# Tuning a nanobody against a Streptomyces MarR regulator

The target is a MarR family transcriptional regulator from Streptomyces, or possibly one domain of it. The modelled binding site spans a helix face, nearby loops and strands bearing charged side chains.

Target sequence: MTGSASSQRAALENAVRLYGGYWDTVRGLHTLRDAGHEPQQKHTRRILRGLANDGLLVKVEDRPVRYRAVRTD

Starting nanobody: EVQLVESGGGVVQPGGSLRLSCAASGFTVSSYDLAWYRQAAGIERELIASILSSGSIYYVDSVKGRFTISRDNSENTMYLQMNSLRAEDTGLYYCARMDYFTDPFGYWGQGTLVTVSS

Backbone model:
Amino acid sequence: MTGSASSQRAALENAVRLYGGYWDTVRGLHTLRDAGHEPQQKHTRRILRGLANDGLLVKVEDRPVRYRAVRTD
Amino acid sequence: EVQLVESGGGVVQPGGSLRLSCAASGFTVSSYDLAWYRQAAGIERELIASILSSGSIYYVDSVKGRFTISRDNSENTMYLQMNSLRAEDTGLYYCARMDYFTDPFGYWGQGTLVTVSS
């Protein structure tokens, strides 16, 4: 149970910026596990929603939710 | 054409077991990220388990230790072994293929019904 909420957020944010594409809870969970975290589904959803609120993701589907990464310059 | 067909659902008593199959055509199951979702009446589809092309596997807490996701490349099929079934496991079970780079993706099967009742 290492890694704070901001640590998991930072890891997922970095992955979104680096890899782009579409994101859902499945991709988020596996990404965080690959980065050495032990993510929970509910927290992963909260992080993805936060990234969308911050403009790094755009929601493109609901039920289940999916996002598209916003391209960076 | 990409297709996913679920089978193996049925009626089972609490504590029982079922094995669901997700037969794939139009792609190789080992080359894509796949998942099982469950939809109970009046509830949105929820993730149950996922297996990535890398072999990485995730289970939601409510099924961990009871359900096992797997795939068999020779049969081109993904499986969900469900043990110690409970009433709350009742629902329509979907398999899905995830594609994180080409829009508009998720491919979904039509679902197979699992009813856990005494």

Every structure and binding effect here, however plausible, is a prediction rather than a measurement.

Each mutant is built on the best design so far, the incumbent, and compared with it. Numbering is sequential along each chain, with no antibody scheme. Residues belong to the nanobody unless marked as the target's.

## 1. Y58F/F105K

Tyr58 in CDR2 rests against target Leu29 and His30, while Phe105 in CDR3 grazes target Arg66. In the starting design, Y58F/F105K seems favorable to predicted binding, and this mutant becomes the incumbent.

Phe58 keeps its neighbours and adds target Arg33, and Lys105 lies against target Glu61. Added packing or complementary charge could explain the gain, but neither mutation is tested alone.

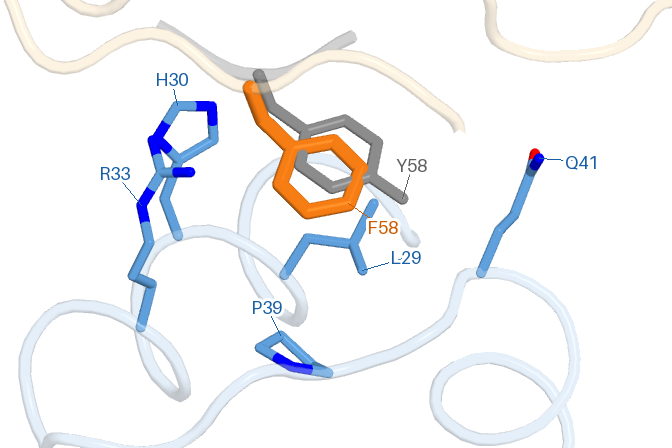
Y58F near target Leu29, His30 and Arg33, with the old side chain gray, the new one orange and target residues blue. The close-ups each come from a single predicted structure, whose polar contacts are dashed; the description keeps to bonds found in a majority of the models.

## 2. D103E/K105E

Asp103 brushes target Tyr22 and Arg66, and Lys105 meets target Glu61. The computed binding outlook for D103E/K105E is likely negative.

Glu103 gains a backbone hydrogen bond with target Arg66, but Glu105 sits close to target Glu61. Repulsion between these acids may outweigh the new bond.

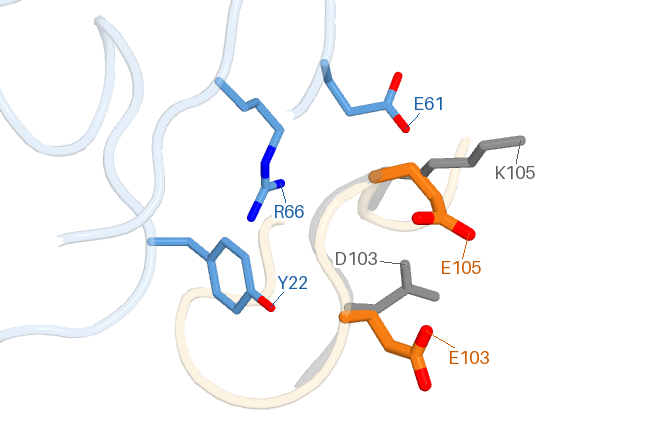
D103E/K105E with target Tyr22, Glu61 and Arg66.

## 3. Y100W

Tyr100 in CDR3 nestles among target Tyr22, Asp24 and Arg27, hydrogen-bonding to Asp24 and, backbone to backbone, to Tyr22. Looking at Y100W, the predicted binding verdict is neutral, so tyrosine stays.

Trp100 keeps the backbone bond and reaches target Val26, but gives up the Asp24 bond and Tyr22 packing. The exchanges appear to balance.

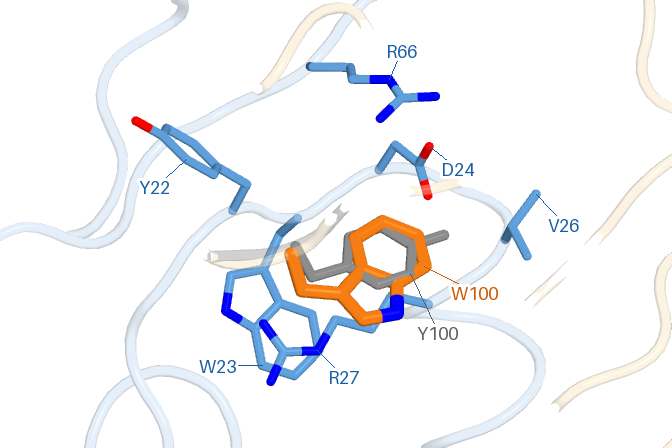
Y100W among target Tyr22, Asp24, Val26 and Arg27.

## 4. L52E

Leu52 in CDR2 leans on target His30. Following L52E, predicted affinity decreases relative to the incumbent.

Glu52 still touches the histidine but brings negative charge near target Asp34, while Ser56 and Phe58 lose their hold on target His30. A charge here seems to unsettle CDR2's fit against the helix.

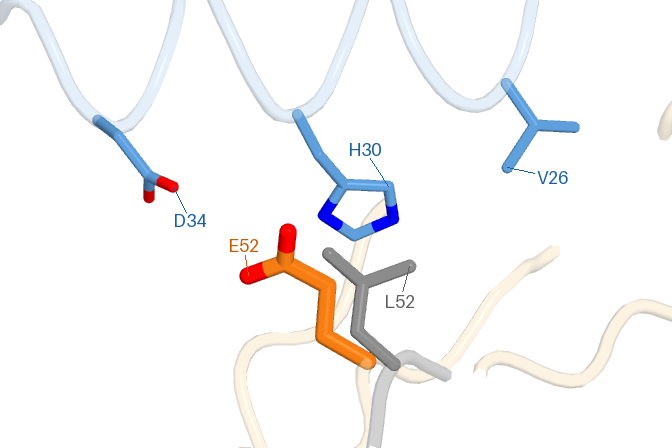
L52E beside target Val26, His30 and Asp34.

## 5. S56K/F101N

Ser56 in CDR2 hydrogen-bonds to target His30, and Phe101 in CDR3 covers target Gly21. S56K/F101N is worth a look because it impairs modelled binding.

Lys56 trades that bond for a salt bridge with target Asp34, Ile57 loses its backbone bond with target Arg33, and Asn101 only skims target Tyr22. The bridge apparently cannot repay these losses, though either mutation could be responsible.

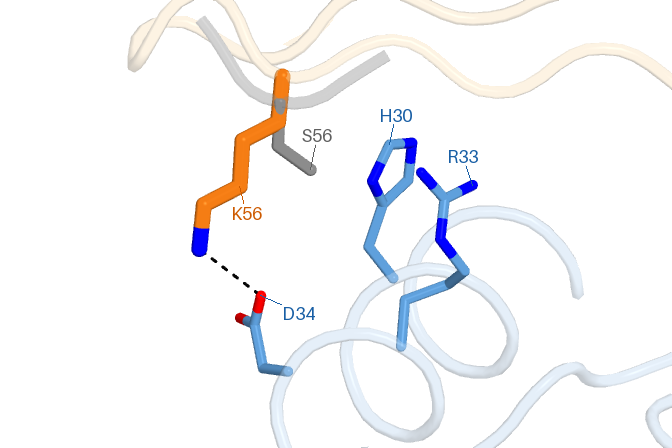
S56K with target His30, Arg33 and Asp34.

## 6. Y100W/F101Q

Tyr100 and Phe101 line the target loop running from Gly21 to Asp24. Placed in the incumbent, Y100W/F101Q seems unfavorable to predicted binding.

Trp100 sits as before, while Gln101 makes only glancing contacts. Since Y100W alone is neutral, suspicion falls on F101Q and the lost packing against target Gly21.

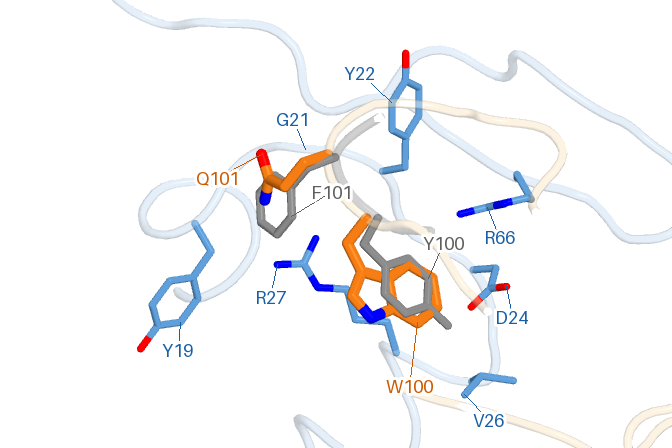
Y100W/F101Q near target Gly21, Tyr22, Asp24 and Arg27.

## 7. S56G/M98Y

Ser56 bonds to target His30, while Met98 in CDR3 just reaches target Asp24. The computed binding outlook for S56G/M98Y is strongly negative.

The complex cannot be modelled reliably, so contacts offer no explanation. Glycine removes a hydroxyl and tyrosine adds bulk, and either might matter.

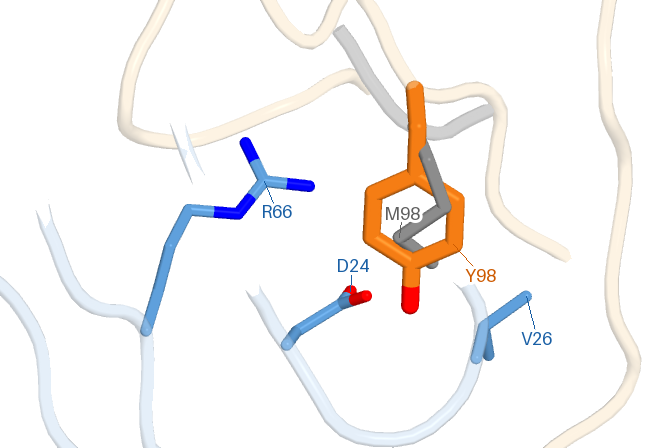
M98Y with target Asp24, Val26 and Arg66.

## 8. L52R

Leu52 offers target His30 a nonpolar surface. For L52R, the predicted binding verdict is unfavorable.

Arg52 keeps that contact and forms a salt bridge with target Asp34, but Phe58 slips off target His30 and Arg33, and Tyr100 loses packing against target Tyr22. With both charges faring worse, leucine's compact, uncharged shape probably suits its surroundings better.

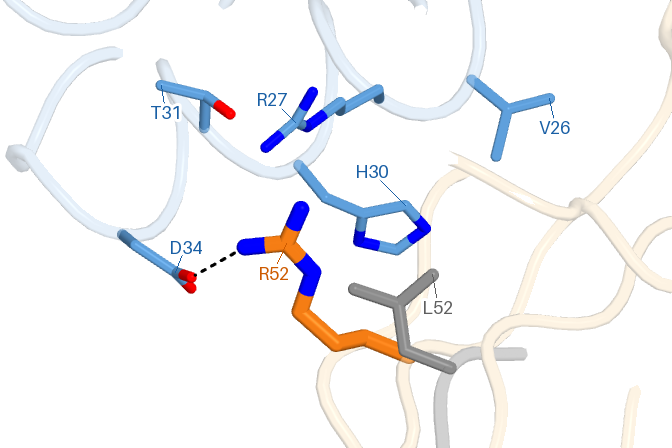
L52R beside target Arg27, His30 and Asp34.

## 9. S56F

Ser56 is a small hydrogen-bonding partner for target His30. After S56F, predicted affinity falls far below the incumbent's.

No dependable binding arrangement emerges. Phenylalanine lacks serine's hydroxyl and may crowd the helix, though this is an inference from chemistry alone.

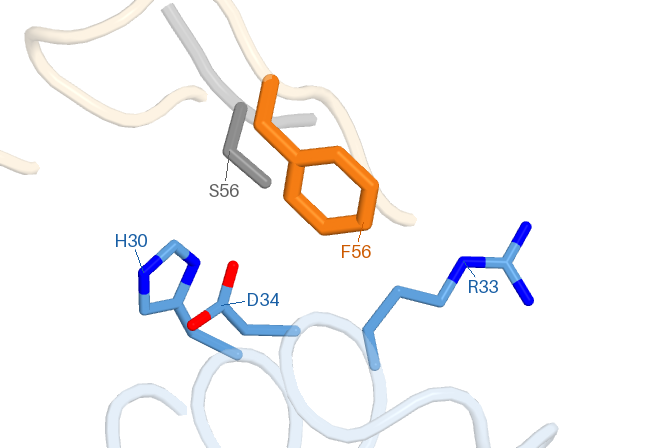
S56F near target His30, Arg33 and Asp34.

## 10. T102A

Thr102 in CDR3 has only a light contact with target Tyr22. T102A is worth a look because it leaves modelled binding about the same, and the incumbent stands.

Ala102 touches the same residue just as lightly, suggesting that this side chain contributes little.

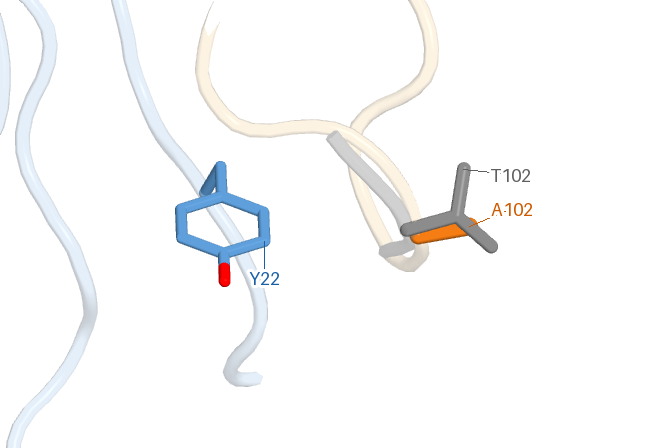
T102A beside target Tyr22.

## 11. G106T

Gly106, late in CDR3, scarcely reaches target Arg66. In the incumbent, G106T seems highly favorable to predicted binding, and it is carried forward.

Thr106 hydrogen-bonds to target Glu61 and Arg66, with a backbone bond to Glu61 as well. Met98 now settles against target Val26, although Phe58, Phe101 and Lys105 shed some packing. A side chain here probably fills space that glycine leaves empty beside the target's strands.

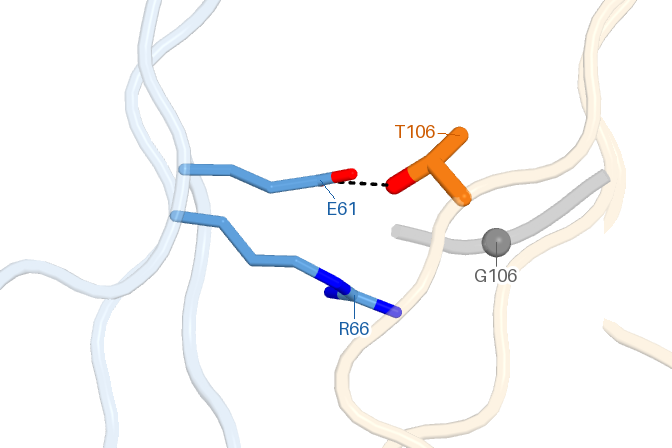
G106T with target Glu61 and Arg66.

## 12. Y100G/F101M

Tyr100 still grips target Tyr22, Asp24 and Arg27, whereas Phe101 now merely brushes the target. The computed binding outlook for Y100G/F101M is strongly negative.

Both new residues make only faint contact, and framework Tyr37 leaves target Pro64. Losing Tyr100's packing and hydrogen bonds is the likelier cause, though the mutations are not separated.

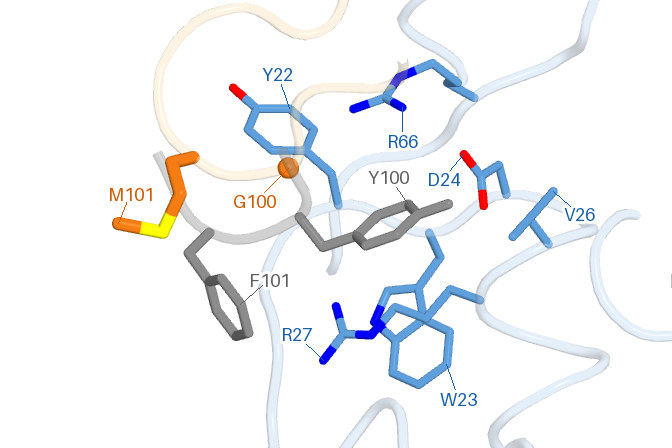
Y100G/F101M among target Tyr22, Asp24 and Arg27.

## 13. M98S

Met98 lies against target Val26. Looking at M98S, the predicted binding verdict is unfavorable.

Ser98 only grazes target Asp24 and Arg66. It is probably too short and polar to replace methionine's hydrophobic contact.

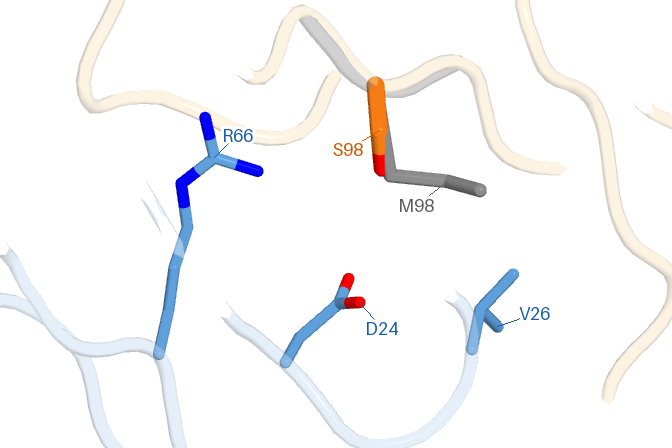
M98S near target Asp24, Val26 and Arg66.

## 14. T106M

Thr106 hydrogen-bonds to target Glu61 and Arg66. Following T106M, predicted affinity is maintained, and the incumbent keeps threonine.

Met106 loses those bonds and instead lies along target Pro64 and Arg66. Packing can apparently substitute for hydrogen bonding, so occupying this space may matter more than polarity.

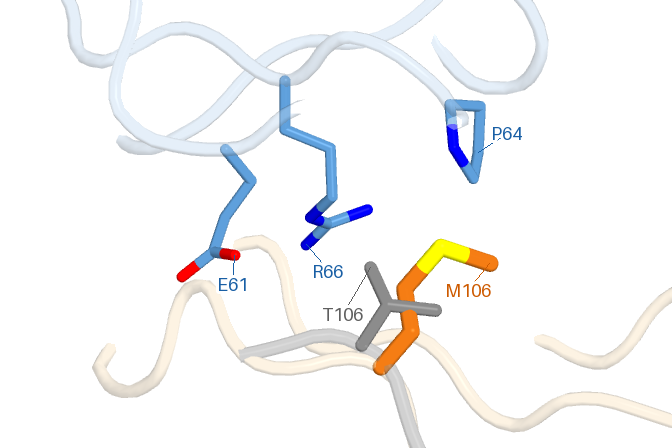
T106M with target Glu61, Pro64 and Arg66.

## 15. S56A/Y100F

Ser56 now hydrogen-bonds to target His30 and Arg33, and Tyr100 to target Asp24. S56A/Y100F deserves a look because it impairs modelled binding.

Each mutation removes a hydroxyl, and those bonds vanish. Phe100 retains the backbone link to target Tyr22 but loses packing there. At least one hydroxyl seems useful, though this pair cannot show which.

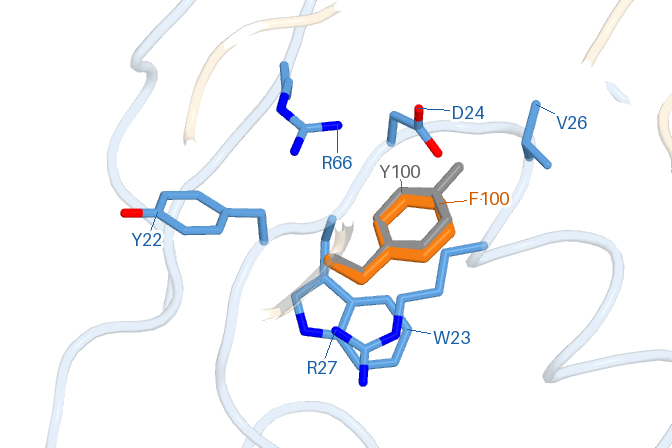
Y100F beside target Tyr22, Asp24 and Arg27.

## 16. M98S/Y100W

Met98 contacts target Val26, and Tyr100 sits against target Tyr22, Asp24 and Arg27. Added to the incumbent, M98S/Y100W seems highly unfavorable to predicted binding.

Both new residues hydrogen-bond to target Asp24, and Trp100 rests on target Val26 and Arg27. The pair fares worse than the single mutants would suggest, and the contacts do not clearly explain why.

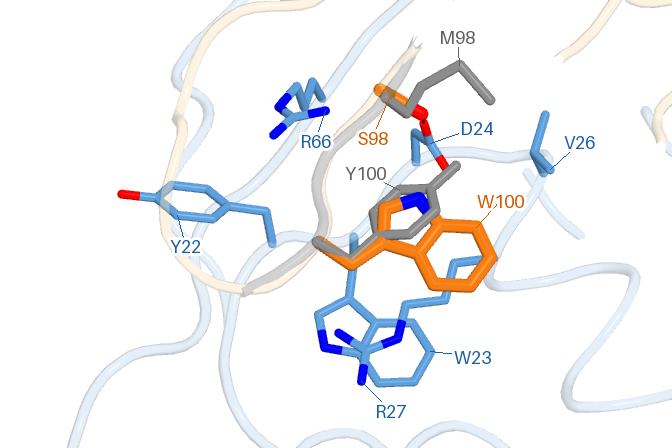
M98S/Y100W among target Tyr22, Asp24, Val26 and Arg27.

## 17. I57T/P104M

Ile57 has a backbone bond with target Arg33, while Pro104 has one with target Arg66 and also touches target Tyr22. The computed binding outlook for I57T/P104M is likely negative.

Both bonds survive, but Met104 loses the tyrosine contact. Proline's packing and stiffness may help shape CDR3, although I57T could contribute too.

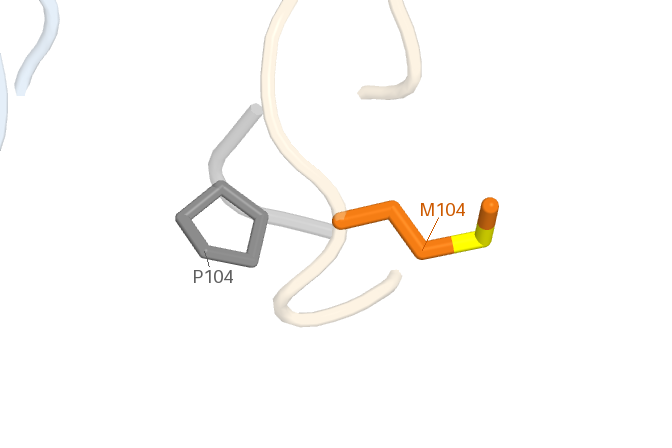
P104M, with the old binder laid onto the new pose and no target residue close enough to draw.

## 18. F58I/Y100L

Phe58 covers target Leu29 and His30, and Tyr100 bonds to target Tyr22 and Asp24. For F58I/Y100L, the predicted binding verdict is strongly unfavorable.

Both replacements keep their packing partners, and Ile58 adds target Arg33. However, Leu100 makes none of tyrosine's hydrogen bonds, and Asp99 and Pro104 lose their backbone bonds with target Arg66, suggesting that CDR3 shifts.

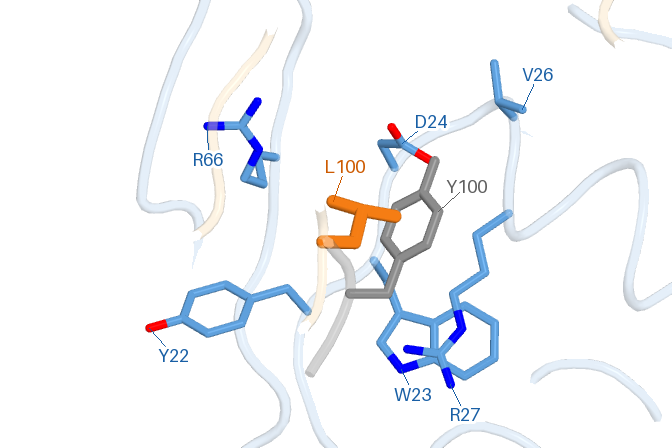
Y100L near target Tyr22, Asp24, Arg27 and Arg66.

## What this target wants

The best design carries Y58F/F105K/G106T. Its predicted binding is far better than the starting nanobody's, with moderate confidence in the modelled interface.

Final sequence: EVQLVESGGGVVQPGGSLRLSCAASGFTVSSYDLAWYRQAAGIERELIASILSSGSIFYVDSVKGRFTISRDNSENTMYLQMNSLRAEDTGLYYCARMDYFTDPKTYWGQGTLVTVSS

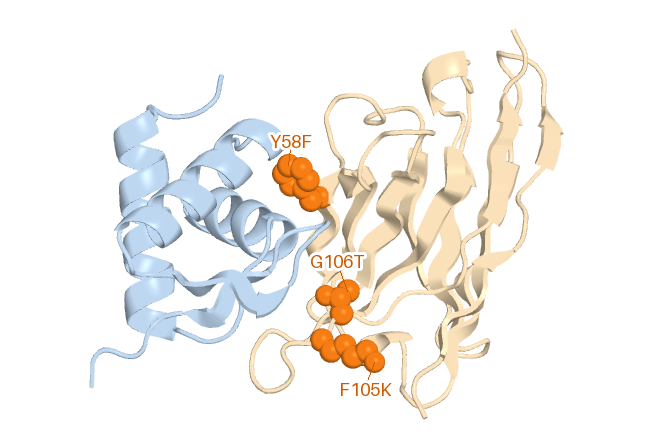
The final complex, with the target pale blue, the binder pale orange and the Y58F/F105K/G106T side chains as orange spheres.

In CDR3, the predictions favor a side chain at 106 that reaches toward target Arg66, with threonine and methionine performing similarly. They favor methionine at 98 against target Val26, and a hydrogen-bonding aromatic at 100: tyrosine, or tryptophan, which is tolerated as a lone change. Position 102 accepts alanine.

Along the target helix, they favor uncharged leucine at 52 and small, polar serine at 56. Phe58 and Lys105 are supported only as a pair, and Pro104 is tentatively worth keeping. Framework residues complete the modelled interface, including Leu47 on target Val26 and Tyr37 and Trp108 on target Pro64, but remain untested.

The predictions argue against charge at 52, bulk at 56 and serine at 98. On the weaker evidence of paired mutations, they also discourage losing the ring at 100, placing polar amides at 101 or putting an acid at 105 beside target Glu61.